The starting design was an antibody Fv modelled against a bacterial DUF2958 domain-containing protein, with its heavy chain on the target's strands and its light chain reaching the N-terminal helix. The structures and outcomes described here are model predictions, and none was tested experimentally. Residues are numbered sequentially along each chain.

Target: MNSITSAALDQLPLSEIERVTFYKRDELTTDLISCEVCAANRDWFFHEEAQGWQLLLNHLAALPGFDADWFAAVSQPPFERSETIAYQRQ

Starting design: VH: QVQLVQSGAEVKKPGASVKVSCKASGYTSTNLKIHWVRQAPGQGLEWMGRINHDGSDIKYAPRLQDRVTMTRDTSTSTVYMELSSLRSEDTAVYYCARSGLAGYPGLDYWGQGTTVTVSS VL: DVVMTQSPLSLPVTLGQPASISCKSSQSLALEMGPVLLNWFQQRPGQSPRRLIYEVSHRSSGVPDRFSGSGSGTDFTLKISRVEAEDVGVYYCMQGGYIPATFGQGTRLEIK

Here is the predicted structure of the unmutated complex.
Amino acid sequence: MNSITSAALDQLPLSEIERVTFYKRDELTTDLISCEVCAANRDWFFHEEAQGWQLLLNHLAALPGFDADWFAAVSQPPFERSETIAYQRQ
Amino acid sequence: QVQLVQSGAEVKKPGASVKVSCKASGYTSTNLKIHWVRQAPGQGLEWMGRINHDGSDIKYAPRLQDRVTMTRDTSTSTVYMELSSLRSEDTAVYYCARSGLAGYPGLDYWGQGTTVTVSS
Amino acid sequence: DVVMTQSPLSLPVTLGQPASISCKSSQSLALEMGPVLLNWFQQRPGQSPRRLIYEVSHRSSGVPDRFSGSGSGTDFTLKISRVEAEDVGVYYCMQGGYIPATFGQGTRLEIK
Repeated sequence: MNSITSAALDQLPLSEIERVTFYKRDELTTDLISCEVCAANRDWFFHEEAQGWQLLLNHLAALPGFDADWFAAVSQPPFERSETIAYQRQ
Repeated sequence: QVQLVQSGAEVKKPGASVKVSCKASGYTSTNLKIHWVRQAPGQGLEWMGRINHDGSDIKYAPRLQDRVTMTRDTSTSTVYMELSSLRSEDTAVYYCARSGLAGYPGLDYWGQGTTVTVSS
Repeated sequence: DVVMTQSPLSLPVTLGQPASISCKSSQSLALEMGPVLLNWFQQRPGQSPRRLIYEVSHRSSGVPDRFSGSGSGTDFTLKISRVEAEDVGVYYCMQGGYIPATFGQGTRLEIK
């Protein structure tokens, strides 16, 4: 996965974002948090070990009504599947 | 062990509508999307659209957007694709396929296909 | 729409010999971030399509290692190192990054 940079995030403007979902897989070897961003012309996929993950989070946090408590919602229960919708455009 | 089971074959007249169902089993993810892809006899694959788990995010192929409607019944884990104003060129096998769990789209599981025949 | 162009459209191959299928996109599938969503499918006669390759080069579960994918930008290739009788069918590339998702025209692989 290519690094997430501020310049690259210009390809994902907030106005095009329709839905942001954070999730964990139910695989036993990792509790890796991932993010799907559904945009008007494209779906984007990221995981927390990607370089620039915090830049992505800062970018998404500017969405109106973005769920600031998404981490708590997606982190439990440990080592099980979970998912939470952090943003949904009306 | 995801399974996608589609409704049975349909024969329709031009101008009618058809509604094909796709029931998913073996998943609990709210991020799973169901795509619809059709294949006319002897032809290639054409993507028609996709719908997410709760029906809140739907994308249609622009060529079909005026005639296709996708809906979801979350209580039965069933997705429906309805195609209206049928023409003979809509004769095809209609497939549902899912995007993979955990954020990797790729149509990793396909239904068995539903043959729709539009005869004049 | 992103147009996916496959070549050849018909591919007769002798058993045990390699096969190569090209897929070209009308615009780059390489993005500055995230995976390249280029997939390959096999459709055996009378069957639903089956995913072979996702993200350019990753084999799906249960796909023999004689299948491999490669490429970047606009140019992608599916290779079969040694064609077997069971490989007869039609092969499609697909891009899933842009909406609408689009398929190549298909390549019919036959044993000659």

The heavy chain's contacts were largely polar. Heavy Lys33, Arg50, Asp54 and Lys59 formed salt bridges with target Glu36, Asp43, Arg19 and Glu18, respectively, and heavy Asp57 lay near target Glu18. Light Met33 sat among target Ile4, Ala8, Leu9, Leu12, Trp44 and Phe46.

In trial 1, heavy N31Y + A102S left predicted binding about the same. In CDR-H1, Tyr31 kept a backbone hydrogen bond to target Glu83, but exchanged the asparagine's Thr21 contact and Glu36 hydrogen bond for packing against target Tyr23 and Glu83. In CDR-H3, Ser102 kept the backbone bond to target Tyr23 without the alanine's packing. Gains and losses may have cancelled.

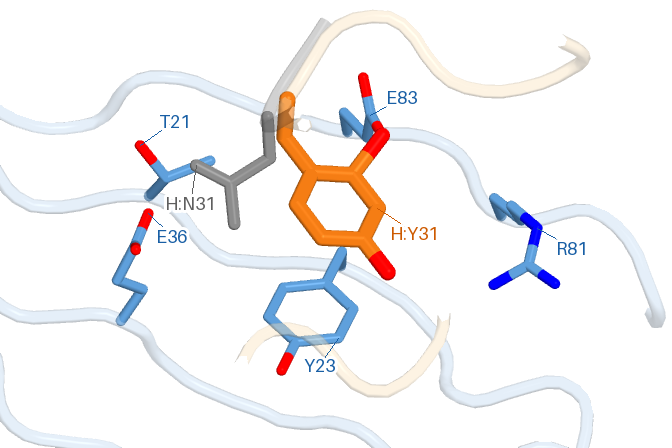
Heavy N31Y near target Thr21, Tyr23, Glu36 and Glu83, with the old side chain gray, the new one orange and target residues blue. Only one of the repeated predictions is pictured each time, with dashes for its possible hydrogen bonds; the text goes by what most predictions agree on, which may be fewer bonds.

Trial 2, heavy D57S + A102F, also made little predicted difference. Ser57 removed a CDR-H2 negative charge from beside target Glu18 but hardly reached that residue. Phe102 lay against target Tyr23 and Arg81 and lost the backbone bond to Tyr23. The starting design was retained.

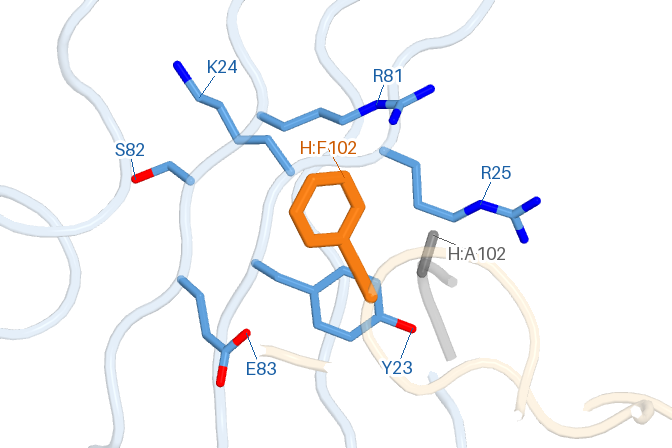
Heavy A102F with target Tyr23, Arg25, Arg81 and Glu83.

Trial 3, heavy D57Y, gave a large predicted gain. Where aspartate had faced a like charge, tyrosine hydrogen-bonded to target Glu18 and packed against Glu18, Arg19 and Cys38. Heavy Ser56 and Lys59 gained hydrogen bonds to target Gln88 and Ala40, respectively. Since serine had also removed the charge, covering this surface probably mattered more than relieving repulsion. This became the best design so far.

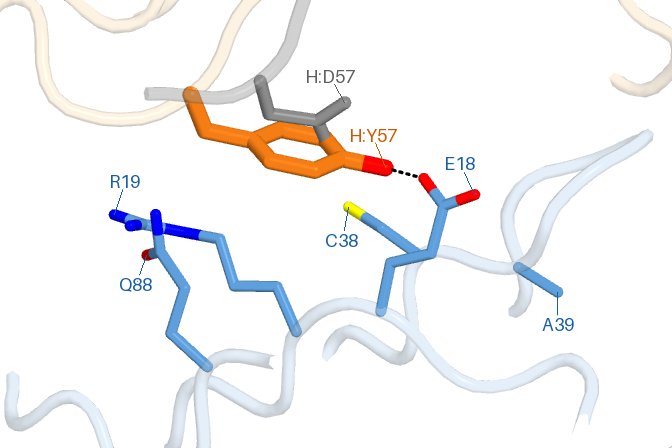
Heavy D57Y with target Glu18, Arg19, Cys38 and Gln88.

In trial 4, heavy Y57D + light M33D made predicted binding far weaker. The variant could not be placed reliably, so its contacts were unknown. It undid the preceding mutation and put a carboxylate where CDR-L1 methionine had occupied a hydrophobic patch. Burying a charge is generally costly, but its share of the loss was not isolated.

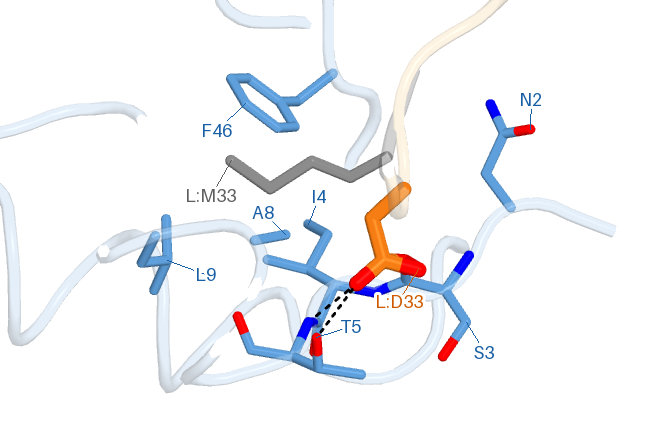
Light M33D with target Ile4, Ala8, Leu9 and Phe46.

Trial 5, heavy N31S + Y57D, produced a much poorer predicted binder. Ser31 hydrogen-bonded to target Glu83, which Asn31 only grazed in the best design so far, and heavy Asp54 gained a salt bridge to target Arg19. These contacts apparently could not offset losing the tyrosine's packing and returning an acid beside target Glu18.

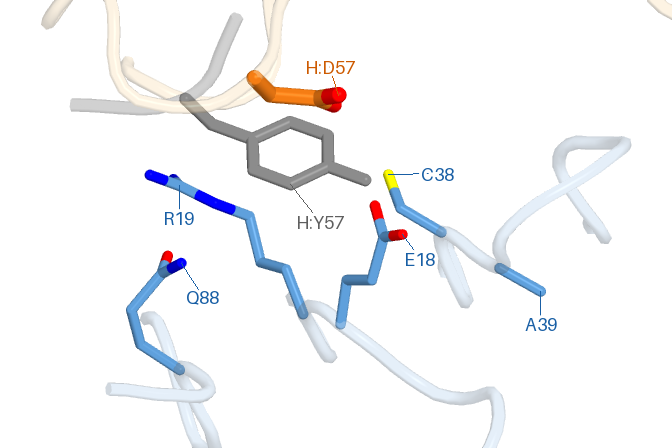
Heavy Y57D with target Glu18, Arg19 and Cys38.

Heavy Y57V + K59N, in trial 6, brought a large predicted loss. The short valine only brushed target Arg19, while Asn59 gave up the lysine's salt bridge to target Glu18 and hydrogen bond to the Ala40 backbone. Both mutations stripped contacts from CDR-H2, so neither could be blamed alone.

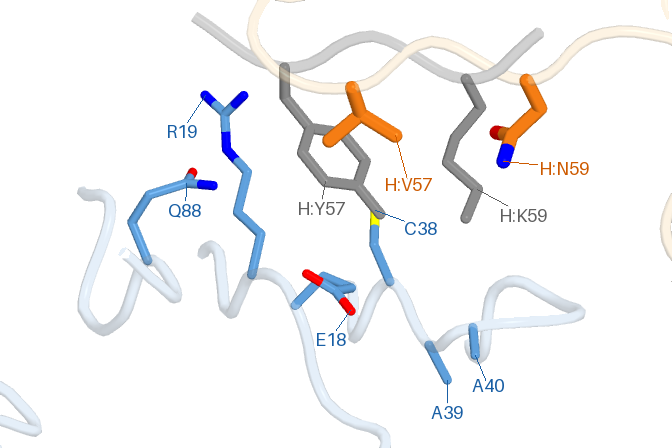
Heavy Y57V + K59N with target Glu18, Arg19, Cys38 and Ala40.

In trial 7, light L31E + P35I was predicted to improve binding. Within CDR-L1, Pro35 had rested on target Phe45, whereas Ile35 reached Met1, Phe45, Phe46 and His47 and hydrogen-bonded to the Phe45 backbone. Unlike proline, isoleucine has a backbone NH available for such pairing. Glu31 kept a backbone bond to target Asn2 but lost the leucine's packing against Arg42 and Trp44, while light Tyr98 gained a hydrogen bond to target Arg42. The mutations were not separated, and both were carried forward with heavy D57Y as the best design so far.

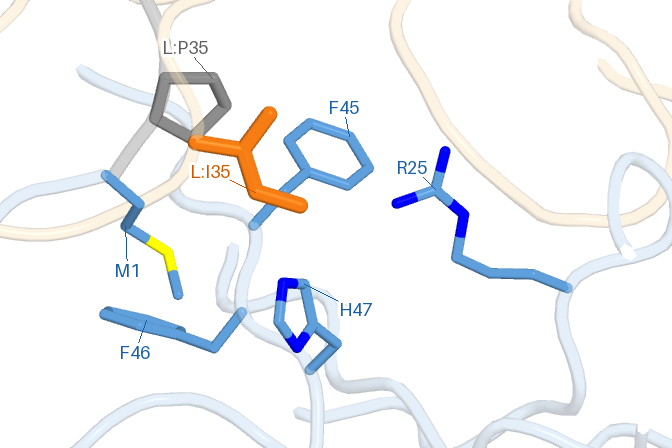
Light P35I with target Met1, Phe45, Phe46 and His47.

Trial 8 combined heavy Y57K + light G97Y, and predicted binding was much weaker. No dependable pose emerged. Lysine might have complemented target Glu18, but it replaced a well-packed ring, while tyrosine added bulk at a CDR-L3 glycine that bonded to the backbone of target Asp43. This trial could not distinguish the two effects.

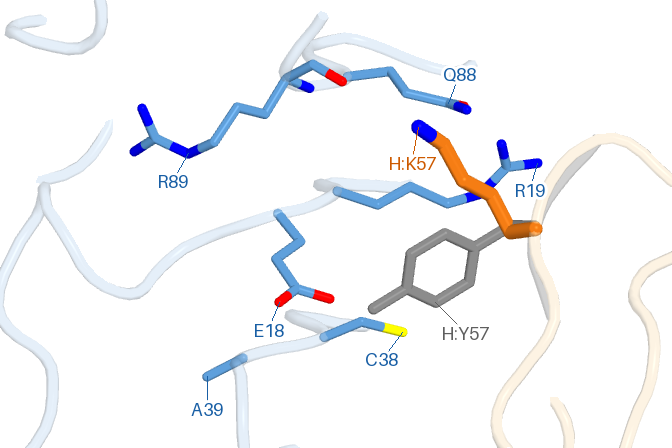
Heavy Y57K, laid onto the earlier design's pose, with target Glu18, Arg19 and Cys38.

With heavy Y57L in trial 9, predicted binding was essentially unchanged. Leucine lost the hydrogen bond to target Glu18 but still covered Glu18, Arg19 and Cys38. Heavy Asp54 gained a salt bridge to target Arg19 as heavy Ser56 lost its bond to target Gln88. This suggested that packing mattered more here than the tyrosine hydroxyl, since even charged residues offer nonpolar stems. Tyr57 was kept.

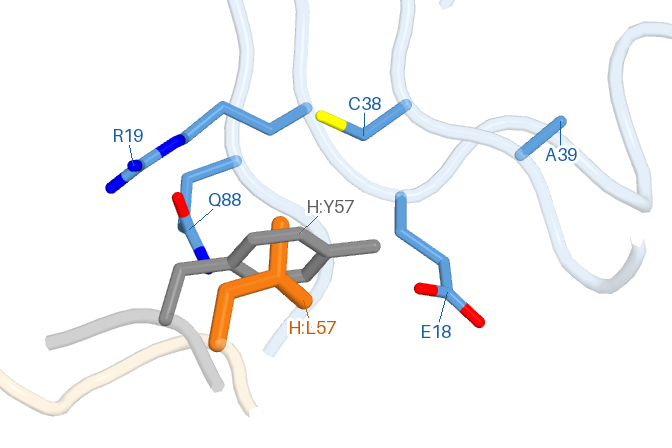
Heavy Y57L with target Glu18, Arg19 and Cys38.

Trial 10, heavy R50K + light A30I, was predicted to impair binding. Heavy Lys50 preserved the salt bridge to target Asp43, whereas light Ile30 lost the alanine's backbone hydrogen bond to target Asn2. Either that loss or the different geometry of lysine's charged group could have been responsible.

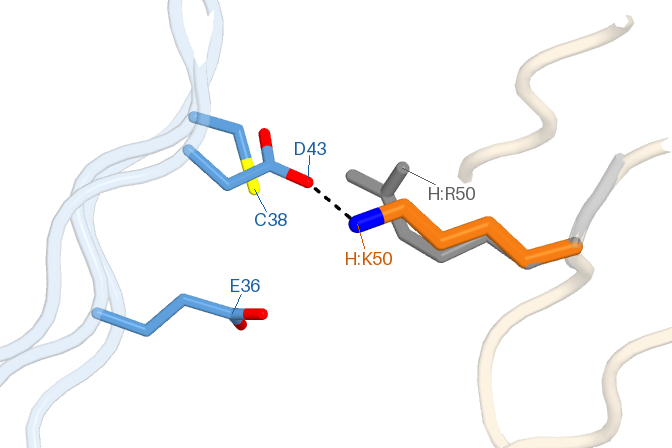
Heavy R50K with target Glu36, Cys38 and Asp43.

Light G96A, in trial 11, was neutral for predicted binding. Glycine and alanine alike made only marginal contact with target Asp43, so the added methyl in CDR-L3 seemed tolerated but unproductive and was not adopted.

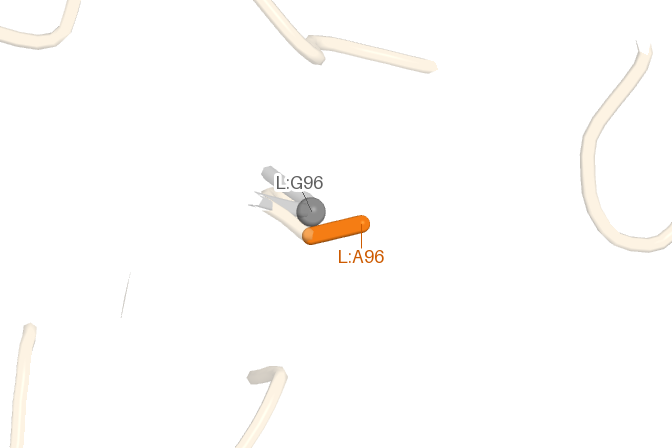
Light G96A, with no target residue close enough to be drawn.

In trial 12, heavy S56K yielded a comparable predicted binder and was not kept. Lysine retained the backbone bond to target Gln88 but lost the serine's hydrogen bond to Arg19. Among other shifts, heavy Asp54 formed a salt bridge with that arginine, possibly compensating.

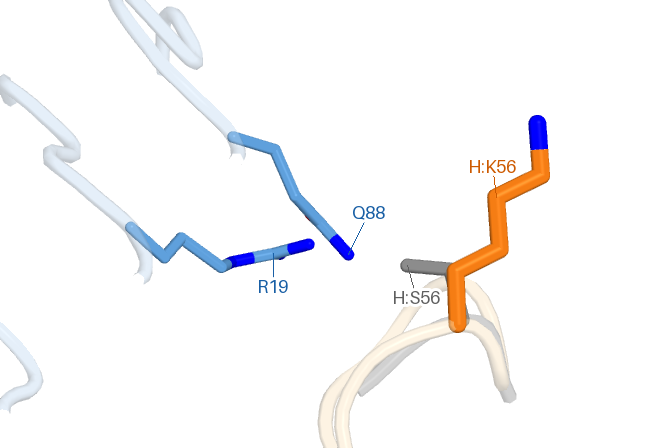
Heavy S56K with target Arg19 and Gln88.

Trial 13, light G34D, was predicted to diminish binding. Glycine had lightly touched target Met1, Asn2, Phe45 and Phe46. Aspartate gained a backbone bond to Asn2, but neighbouring light Ile35 lost its backbone pairing with target Phe45, and light Ile99 its packing against target Arg42. Glycine may have permitted a loop shape that aspartate disturbed.

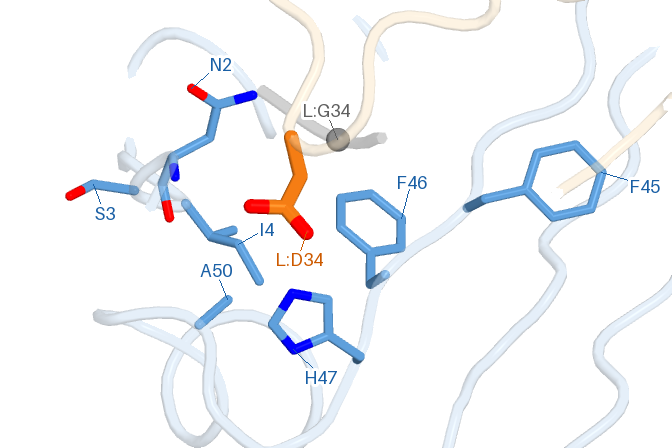
Light G34D with target Asn2, Phe45, Phe46 and His47.

In trial 14, heavy L101I left predicted binding level. Leucine had leaned on target Arg81, whereas isoleucine only skimmed Tyr23 and Glu83. That CDR-H3 contact therefore appeared dispensable, although leucine stayed.

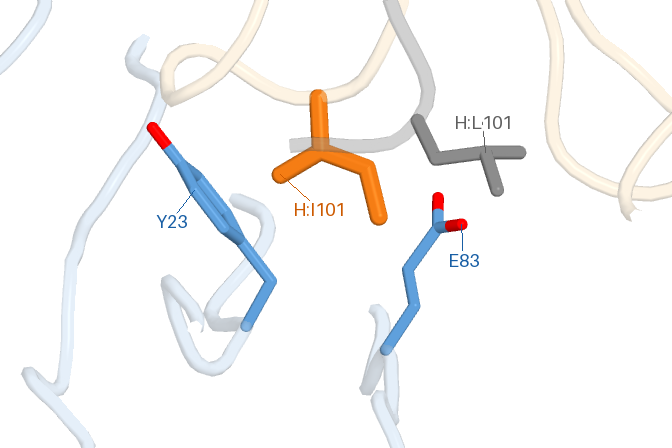
Heavy L101I with target Tyr23 and Glu83, the old binder laid onto the new pose.

Trial 15, light L29V, had no appreciable predicted effect and was set aside. Leucine had scarcely reached target Arg42 and valine made no consistent contact, as would be expected of a peripheral position.

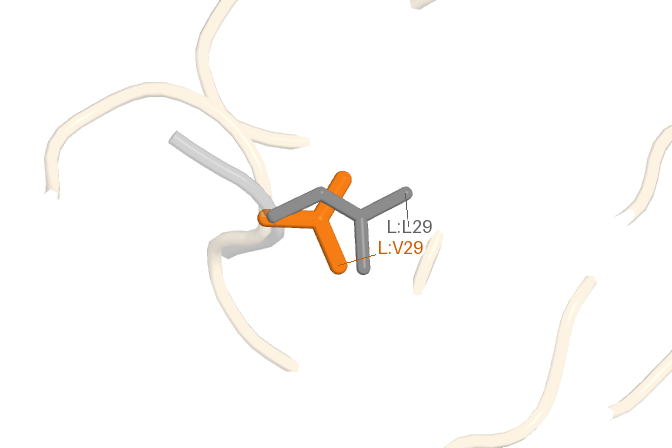
Light L29V, with no target residue near enough to be shown.

After light E32G in trial 16, predicted binding stayed much the same. The glutamate's packing against target Gln11 gave way to a glancing contact with Ser3, and light Glu31 lost its backbone bond to target Asn2. Neither lost contact seemed essential, but the mutation was not carried forward.

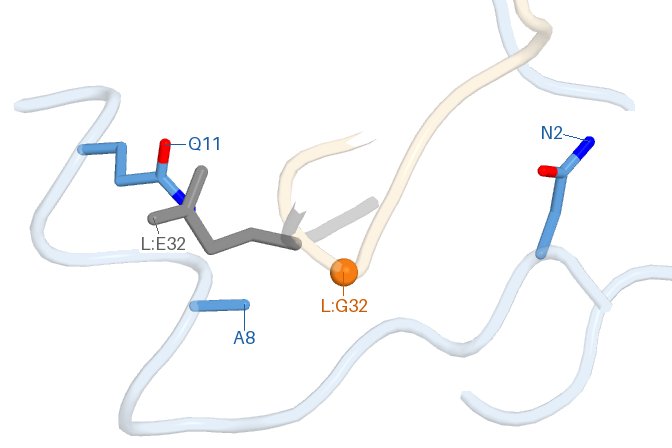
Light E32G with target Asn2, Ala8 and Gln11.

Trial 17, light M33W, gave a poorer predicted binder. Tryptophan still met target Ile4, Ala8, Trp44 and Phe46 but no longer reached Leu9 or Leu12. The flexible methionine probably entered this hydrophobic patch more fully than a broad, rigid ring could.

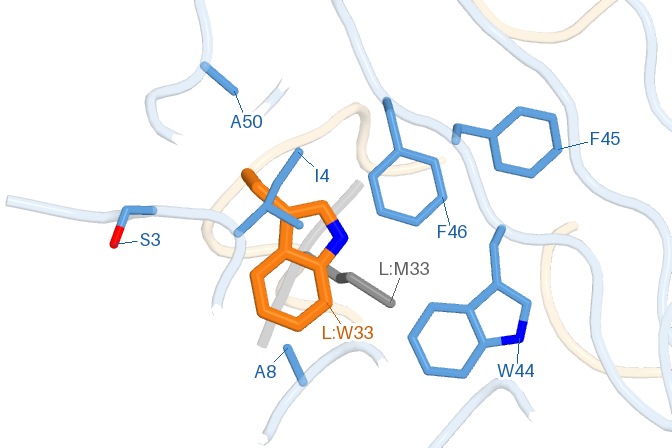
Light M33W with target Ile4, Ala8, Trp44 and Phe46, the old binder laid onto the new pose.

In trial 18, light G97Y caused a large predicted loss. Tyrosine kept the backbone bond to target Asp43 and added packing against Arg42, so the contacts did not explain the result. CDR-L3 may have needed glycine's small size or backbone freedom. This mutation alone could have accounted for trial 8, leaving the effect of heavy Y57K unresolved.

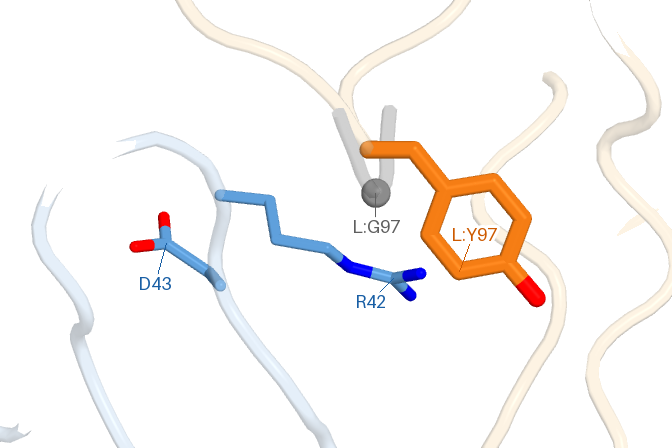
Light G97Y with target Arg42 and Asp43.

The best design overall came from trial 7 and carried heavy D57Y + light L31E + light P35I. Its predicted binding was far stronger than that of the starting design, and its interface was modelled with moderate confidence.

Final design: VH: QVQLVQSGAEVKKPGASVKVSCKASGYTSTNLKIHWVRQAPGQGLEWMGRINHDGSYIKYAPRLQDRVTMTRDTSTSTVYMELSSLRSEDTAVYYCARSGLAGYPGLDYWGQGTTVTVSS VL: DVVMTQSPLSLPVTLGQPASISCKSSQSLAEEMGIVLLNWFQQRPGQSPRRLIYEVSHRSSGVPDRFSGSGSGTDFTLKISRVEAEDVGVYYCMQGGYIPATFGQGTRLEIK

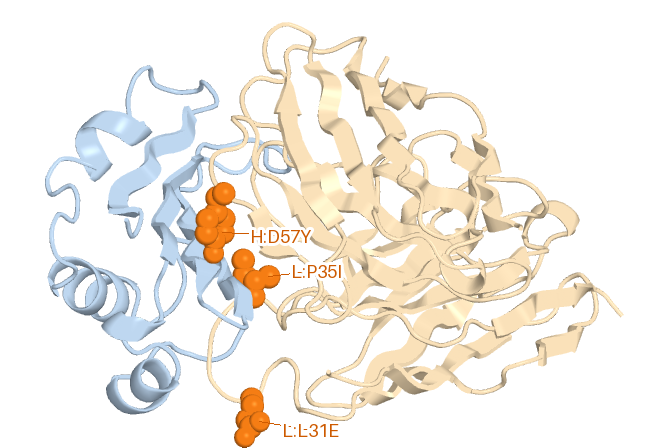
The whole final complex, with the target pale blue, the binder pale orange and side chains that differ from the start as orange spheres.

Taken together, the predictions most clearly favored a large, uncharged side chain at heavy position 57, either tyrosine or leucine, spread over target Glu18, Arg19 and Cys38. In CDR-L1 they favored flexible, hydrophobic Met33 between the target's helix and its Trp44 and Phe46, followed by Gly34 and by Ile35 paired with the backbone of target Phe45, although Ile35 was only introduced alongside light Glu31. Basic heavy Lys33, Arg50 and Lys59 matched target Glu36, Asp43 and Glu18, though their individual contributions were not isolated. Heavy positions 56 and 101 and light positions 29, 32 and 96 tolerated the substitutions tried. The predictions disfavored aspartate at heavy 57, tryptophan at light 33, aspartate at light 34 and tyrosine at light 97, and, on weaker evidence from paired mutations, valine at heavy 57 and aspartate at light 33.